# Editing a minibinder against a Pedobacter DinB family protein

The target is a DinB family protein from Pedobacter.

Target sequence: MSDNESGKELLMHLGYYQDLLKGLSEDEFVWSPEDGSWSLSEVYCHIIQVNTRSLLAIEKCMHGKETSTLTSPSFVTRLILFFGKLPPGRHKSPANIGSIVKKMSREEARNDLIKFIQRLTEALPKIAKSTSRSQVKHPRLGMLNRSEWLRFMIIHTKHHIKQLNRIRSARKVEPSARVR

Starting binder sequence: DEDEWENNGEEPTDEDLARLARMLARSIRRRIRDGDDDYEYLRGQQRMLRAVLREMERRARERAQ

Co-folded model of the target and the binder:
């Protein structure tokens, strides 16, 4: 998949997040499942943070010094990137992603998502034109170049759409939080 | 000894590949038994398992000297 096709796919998934947000009330957005799972708000915070860091990594790839020592992705990383899926089973991630998320208001999430999409849209033509093979370390996938980082963003953003659907379903079957 | 998979970006050992293959096979068998209708996911797992088994075979050939 070319960088142009990848950029279009990522923008499509982010558009889904924007459209979903338009249909949510603040109460739905910030509601937390009783089992301690993230709210929709926390998922939005997470995907915005991860995508922002990933775009910064892509920028570093494009402006970094190429070295004579380029690292091929591990076999498992190549499987993930090629098939666009994580392997089955429960995963332990070394990244400290869950501990940094916070609830956002609906308005904050809307504005931050708009800002990120603007940055991404401006960056995509530069990404497609770049010939740099420089790599930046991903905590779970190892050394990735710009195209592989963009592929990760798609995989990760798409993956969390499933989580949004699970949270929405959980709210329908749980008694509403007793908010006064 | 765990059923969980960890990926830190390092090249997997032969034992890591064997563990991944077992996890994939177990997951595929469970989905078929339970009548899971997400056929694209199941097909993806099958292709992933074949890729893992092929890599294990490739490594075994390299050691056969």
């Amino acid at each position: 998949m070319s960088d142009n096709e990848s950029g279009k796919e990522l923008l499509m998934h982010l558009g889904y997040y924007q459209d979903l947000l338009k249909g949510l009330s603040e109460d739905e957005f910030v509601w937390s499942p009783e089992d301690g799972s993230w709210s929709l708000s926390e998922v939005y915070c997470h995907i915005i943070q991860v995508n922002t860091r990933s775009l910064l990594a892509i920028e570093k790839c494009m402006h970094g010094k190429e070295t004579s020592t380029l690292t091929s992705p591990s076999f498992v990383t190549r499987l993930i990137l090629f098939f666009g899926k994580l392997p089955p089973g429960r995963h332990k991630s070394p990244a400290n992603i869950g501990s940094i998320v916070k609830k956002m208001s609906r308005e904050e999430a809307r504005n931050d998502l708009i800002k990120f999409i603007q940055r991404l849209t401006e960056a995509l033509p530069k990404i497609a034109k770049s010939t740099s093979r420089s790599q930046v370390k991903h905590p779970r996938l190892g050394m990735l170049n710009r195209s592989e980082w963009l592929r990760f963003m798609i995989i990760h953003t798409k993956h969390h759409i499933k989580q949004l659907n699970r949270i929405r379903s959980a709210r329908k079957v749980e008694p509403s939080a007793r908010v006064r | 000894d765990e059923d969980e998979w960890e990926n830190n970006g390092e090249e997997p050992t032969d034992e890591d590949l064997a563990r991944l293959a077992r996890m994939l096979a177990r997951s595929i068998r469970r989905r078929i038994r339970d009548g899971d209708d997400d056929y694209e996911y199941l097909r993806g797992q099958q292709r992933m398992l074949r890729a893992v088994l092929r890599e294990m075979e490739r490594r075994a050939r390299e050691r056969a000297q």

All structures and binding outcomes here come from computation, with no experiment behind them.

## Step 1: p.Leu20Pro

What does p.Leu20Pro, in the binder's first helix, do to the starting design? It gives a poorer predicted binder. Leu20 packs against the target's Pro87, whereas the proline variant cannot be placed on the target with confidence. Proline lacks the backbone NH that a helix uses for hydrogen bonding, so it may disturb the helix as well as shorten the side chain. The starting design remains the template, the best design so far, on which the next edit is made.

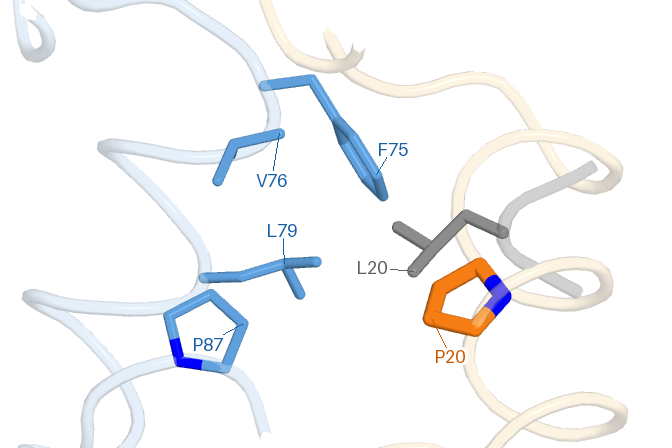
The site of p.Leu20Pro near target Phe75, Val76, Leu79 and Pro87, with the old side chain gray, the new one orange and target residues blue. The close-ups each come from a single predicted structure, whose polar contacts are dashed; the text goes by what most predictions agree on, which may be fewer bonds.

## Step 2: p.Glu4Tyr + p.Leu20Gln

How does the binder fare with p.Glu4Tyr + p.Leu20Gln? The modelled interaction gets weaker. Glu4, in the binder's N-terminal loop, packs against and forms salt bridges with target Arg90 and Lys92. Tyrosine gives up that charge, while glutamine puts a polar group where leucine met target Pro87. No reliable pose emerges, and either edit could be responsible.

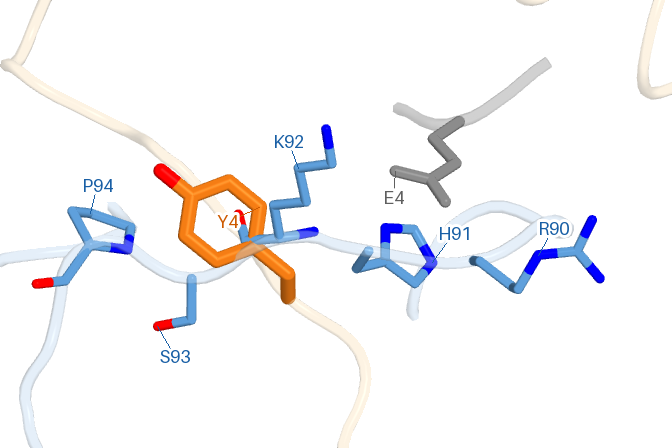
The p.Glu4Tyr edit, overlaid on the template's pose, near target Arg90, His91 and Lys92.

## Step 3: p.Asn8Thr

What about p.Asn8Thr, further along the same loop? This variant is predicted to bind more weakly, and its position on the target is uncertain. Asn8 only grazes target Pro139 and Arg140, so its contacts explain little. Perhaps the branched threonine disfavors a backbone shape that asparagine allows.

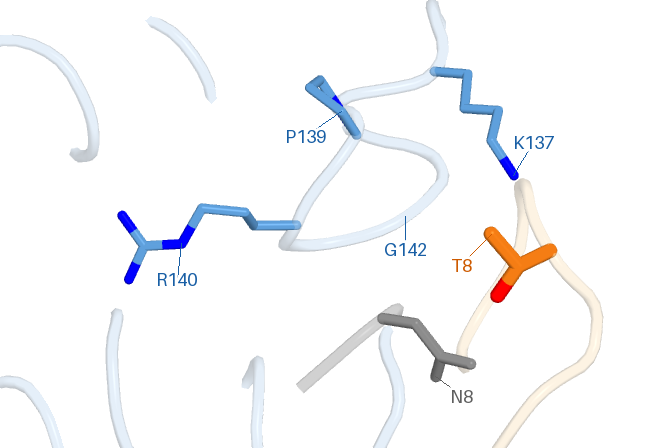
The p.Asn8Thr edit, overlaid on the template's pose, beside target Pro139 and Arg140.

## Step 4: p.Trp5Phe + p.Glu10Asp

Does it matter if two loop residues shrink, as in p.Trp5Phe + p.Glu10Asp? The pair is computed to be unfavorable. The binder's Trp5 rests on target Val76 and Pro87, and Glu10 just brushes target Ser74. A smaller ring might cover less of that nonpolar surface, but the variant has no dependable pose, and the two effects cannot be separated.

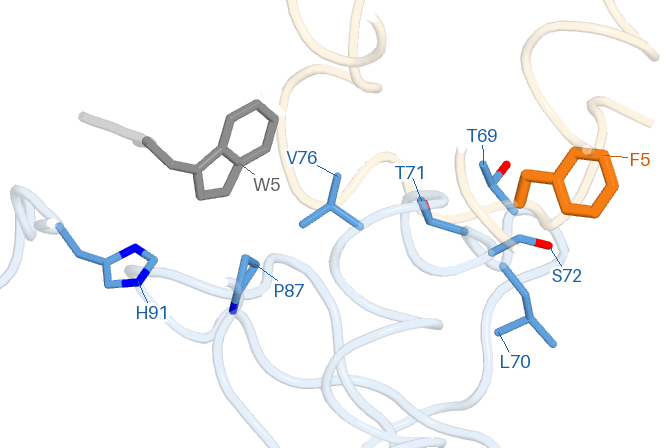
The p.Trp5Phe edit, overlaid on the template's pose, with target residues including Val76, Pro87 and His91.

## Step 5: p.Arg47Lys

What follows from p.Arg47Lys, which trades one positive side chain for another in the second helix? The result is a better predicted binder. Both arginine and lysine pack against target Phe83, and both have a hydrocarbon stretch suited to lying along an aromatic ring. The unchanged contact does not explain the gain. Lys47 joins the template.

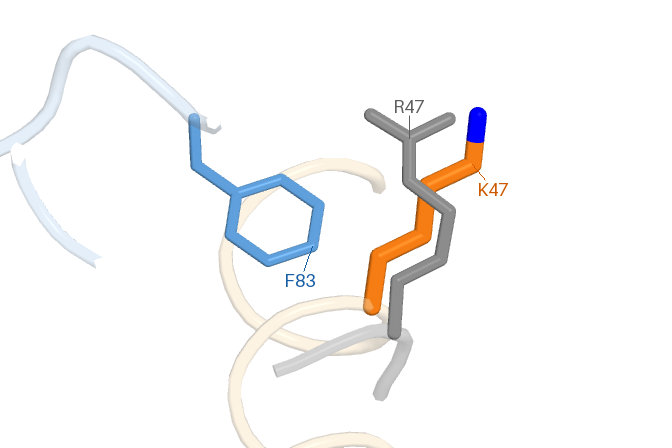
The p.Arg47Lys edit next to target Phe83.

## Step 6: p.Glu4Asp + p.Asn8Thr

How does the new template respond to p.Glu4Asp + p.Asn8Thr? The modelled interaction gets much weaker, with no trustworthy pose. In this template the binder's Glu4 only skims target Arg90, while Asn8 makes a backbone-to-backbone hydrogen bond with target Arg140. Threonine could in principle keep that bond, but may bend the loop differently. Its earlier showing makes it a suspect, although the shorter Asp4 may contribute too.

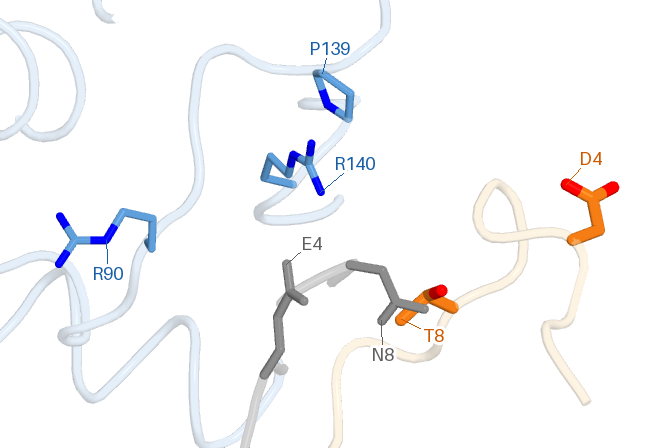
The p.Glu4Asp + p.Asn8Thr edits, overlaid on the template's pose, near target Arg90, Pro139 and Arg140.

## Step 7: p.Glu6Ile + p.Glu11Asn

What happens when p.Glu6Ile + p.Glu11Asn removes two negative charges from the loop? The design is a poorer predicted binder and is not docked with confidence. Glu6 lightly touches target His91 and Arg140, and Glu11 hydrogen-bonds to the backbone of target Phe75. Asparagine may be too short for that bond, and isoleucine offers arginine no opposite charge, but neither edit is tested alone.

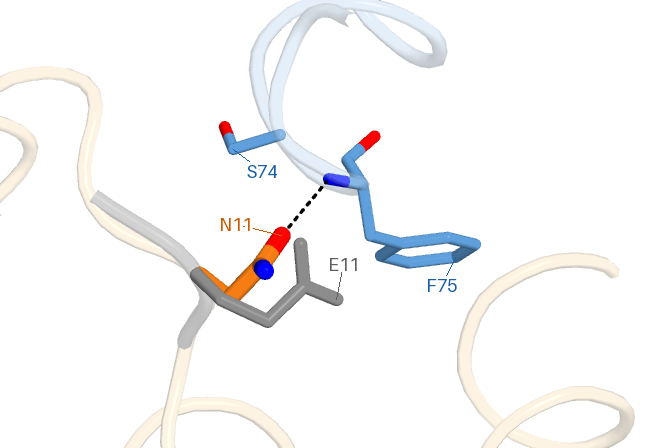
The p.Glu11Asn edit beside target Ser74 and Phe75.

## Step 8: p.Trp5Tyr

Is one aromatic ring as good as another in p.Trp5Tyr? Here the exchange is computed to be strongly unfavorable. The binder's Trp5 packs on target Val76, and with tyrosine no convincing pose is found. The smaller ring may be insufficient to settle the loop as it is currently built.

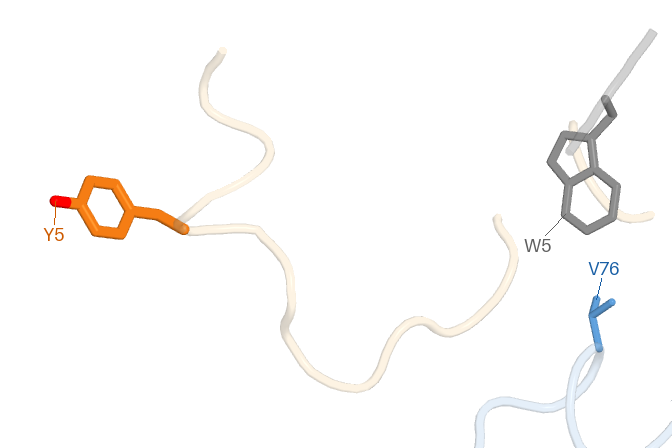
The p.Trp5Tyr edit, overlaid on the template's pose, next to target Val76.

## Step 9: p.Trp5Tyr + p.Asn7Pro

And what if that edit has a neighbor, in p.Trp5Tyr + p.Asn7Pro? This design is predicted to bind far more tightly. Tyr5 packs on target Val76, as tryptophan did. Asn7 lay against Val76 too, and hydrogen-bonded to target Thr77 and the backbone of target Arg140. Pro7 gives up those bonds and packs against the target's Val76, Pro87 and Arg140.

Since Tyr5 alone fares badly on the same template, Pro7 makes the difference, plausibly by stiffening the loop and presenting a nonpolar ring. Whether it needs tyrosine beside it is untested. Both edits enter the template.

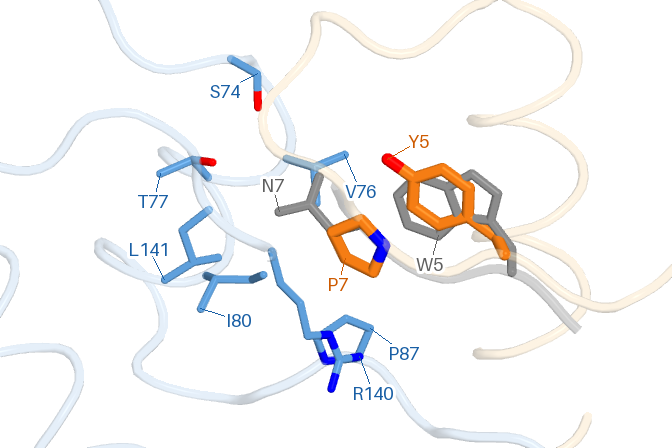
The p.Trp5Tyr + p.Asn7Pro edits among target residues including Val76, Thr77, Pro87 and Arg140.

## Step 10: p.Ala51Arg

What does p.Ala51Arg bring to the second helix? It makes a much poorer predicted binder, whose placement is unresolved. The binder's Ala51 sits against target Phe83. A methyl group suits that hydrophobic surface, whereas a long, charged arginine probably crowds it.

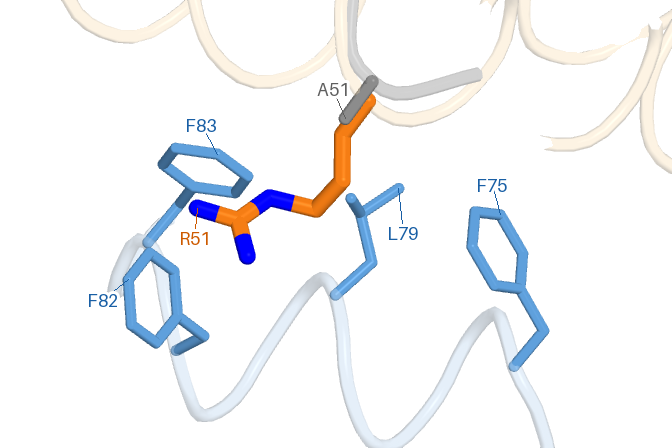
The p.Ala51Arg edit, overlaid on the template's pose, near target Phe75, Leu79, Phe82 and Phe83.

## Step 11: p.Arg26Ser

Does p.Arg26Ser, in the first helix, make any difference? The modelled interaction gets weaker. Neither side chain keeps a consistent contact with the target, so the interface offers no explanation. Serine's lower tendency to form helices is one possible cause.

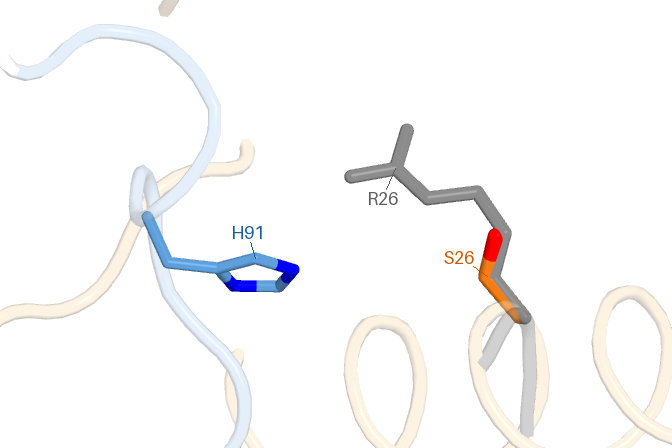
The p.Arg26Ser edit, shown with target His91.

## Step 12: p.Met23Phe

How does an aromatic ring do in the first helix, with p.Met23Phe? The variant is predicted to bind much more weakly. Met23 packs against target Pro88. Phenylalanine keeps that contact and reaches target Gly89, but the binder's Met48 loses touch with target Lys85. A rigid ring may shift the binder where flexible methionine can adapt.

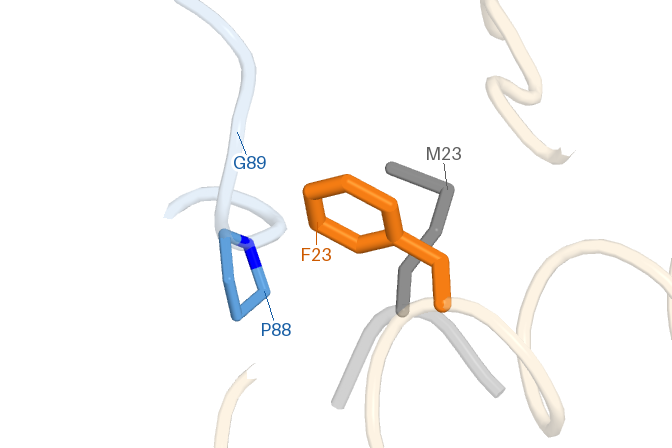
The p.Met23Phe edit beside target Pro88 and Gly89.

## Step 13: p.Met48Glu

What comes of putting a charge into the second helix with p.Met48Glu? It is computed to be highly unfavorable, leaving no credible pose. The binder's Met48 packs against target Leu79, Phe83 and Lys85. Although glutamate might pair with the lysine, pressing its carboxylate against two hydrophobic residues probably costs more than that would return.

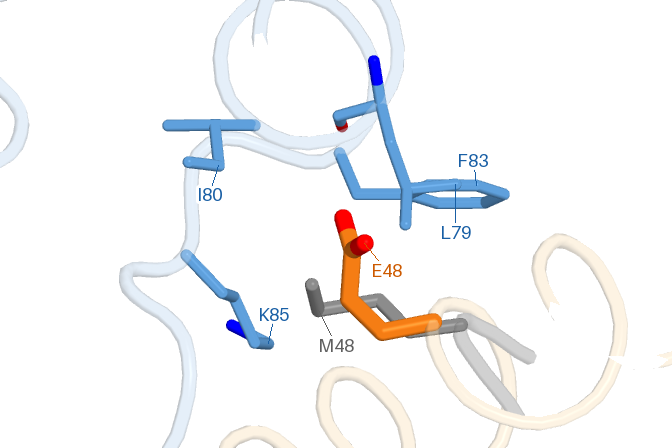
The p.Met48Glu edit, overlaid on the template's pose, among target Leu79, Ile80, Phe83 and Lys85.

## Step 14: p.Glu11Leu

What about the opposite kind of exchange, p.Glu11Leu, in the loop? The modelled interaction becomes far weaker, and the binder's position is again in doubt. Glu11 hydrogen-bonds to the backbone of target Phe75, which a leucine side chain cannot do. This single edit suggests that the bond helps anchor the loop, consistent with the earlier Asn11 variant.

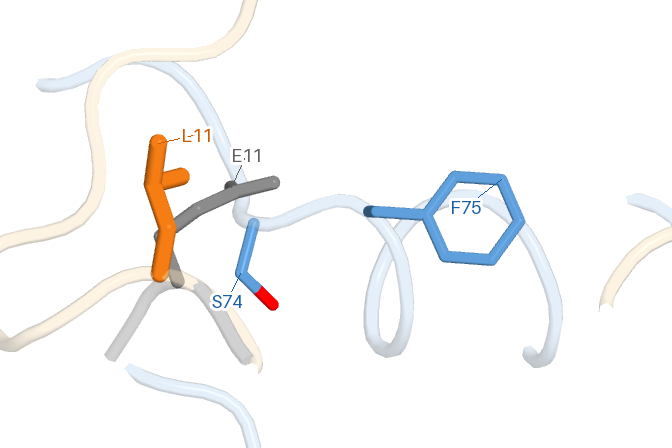
The p.Glu11Leu edit, overlaid on the template's pose, beside target Ser74 and Phe75.

## Step 15: p.Met23Tyr

How does a ring with a hydroxyl fare, in p.Met23Tyr? This is a far poorer predicted binder. Tyr23 keeps methionine's contact with target Pro88, packs on target Gly89 and hydrogen-bonds to that glycine's backbone. Elsewhere, however, the binder's Pro7 parts from target Val76, and its Ser27 from target Pro88. Both aromatics tried here gain local contact while losing it elsewhere, which suggests that the bulk unseats the binder.

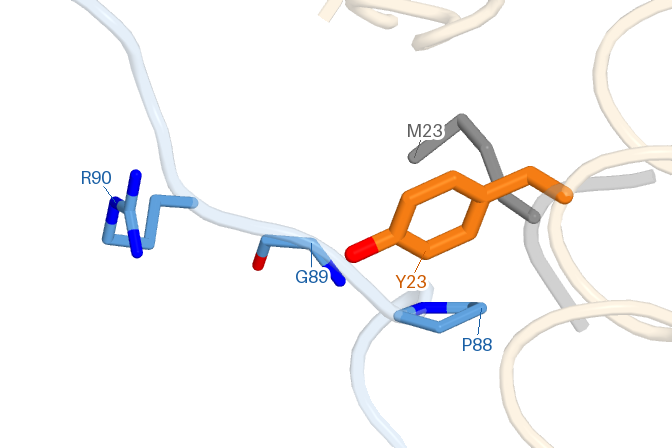
The p.Met23Tyr edit near target Pro88, Gly89 and Arg90.

## Step 16: p.Gly44Phe

What does a ring do in the second helix, with p.Gly44Phe? The design is predicted to bind more tightly. Gly44 scarcely reaches target Lys85, whereas Phe44 packs against the target's Phe83, Lys85, Leu86 and Pro87. It seems to fill vacant, largely nonpolar space, and replacing glycine may also steady the helix.

The surroundings adjust as well. The binder's Glu40 gains a salt bridge with target Lys85, and its Asp38 meets target Lys162. Meanwhile its Tyr41 and Met48 leave Lys85, and its Ala51 leaves Phe83. Phe44 is carried into the template.

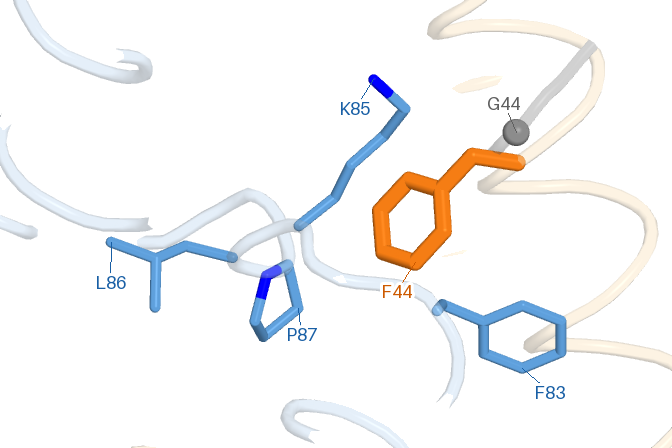
The p.Gly44Phe edit with target Phe83, Lys85, Leu86 and Pro87.

## Step 17: p.Leu24Tyr + p.Glu40Ser

What happens with an edit in each helix, p.Leu24Tyr + p.Glu40Ser? Together they are computed to be very unfavorable. Tyr24 extends leucine's packing on target Pro88 to Pro87, but Ser40 loses glutamate's salt bridge and hardly reaches target Lys85. The binder's Tyr41 returns to Lys85, while its Asp38 loses target Lys162 and its Met48 loses target Pro87. Added bulk, lost charge or both could be the cause, and the template stays as it is.

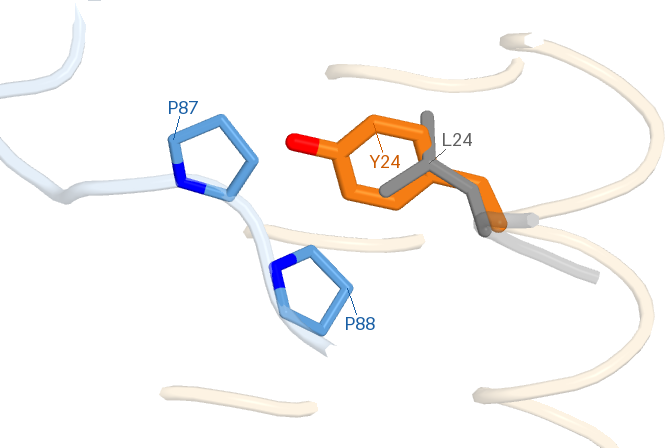
The p.Leu24Tyr edit beside target Pro87 and Pro88.

## The resulting design

The best design overall is the template from step 16, carrying p.Trp5Tyr + p.Asn7Pro + p.Gly44Phe + p.Arg47Lys. It is a far better predicted binder than the starting design, and its interface is modelled with confidence.

Final binder sequence: DEDEYEPNGEEPTDEDLARLARMLARSIRRRIRDGDDDYEYLRFQQKMLRAVLREMERRARERAQ

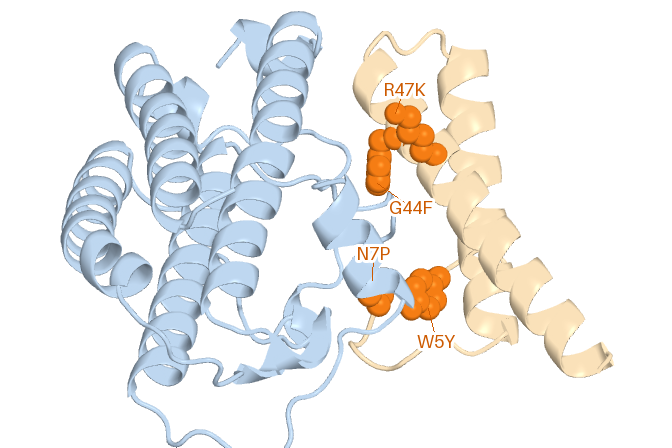
The whole final complex, with the target pale blue, the binder pale orange and side chains that differ from the start as orange spheres.

## What does this target want from a binder?

The predictions favor nonpolar cover for the target's Phe75, Val76, Leu79, Phe83, Pro87 and Pro88. In the binder's second helix, that means a large ring at position 44, methionine at 48, a small residue at 51 and lysine in preference to arginine at 47. In the first helix, Leu17 meets target Phe75, while Met23, Leu24 and Ser27 gather on target Pro88.

In the binder's loop, they favor Pro7 together with Tyr5 over target Val76, and Glu11 as a hydrogen-bond partner for the target's Phe75 backbone. The binder's Gly9 bonds backbone to backbone with target Arg140. Acidic binder residues complete the modelled interface, with Glu6, Asp38 and Glu40 pairing with target Arg140, Lys162 and Lys85 respectively, though none is tested alone.

The predictions disfavor glutamate at binder position 48, arginine at 51, aromatic rings at 23, proline at 20, threonine at 8, leucine at 11, serine at 26 and Tyr5 without Pro7. Extra bulk appears to help where it fills an empty space, and to hurt where it displaces packing already in place.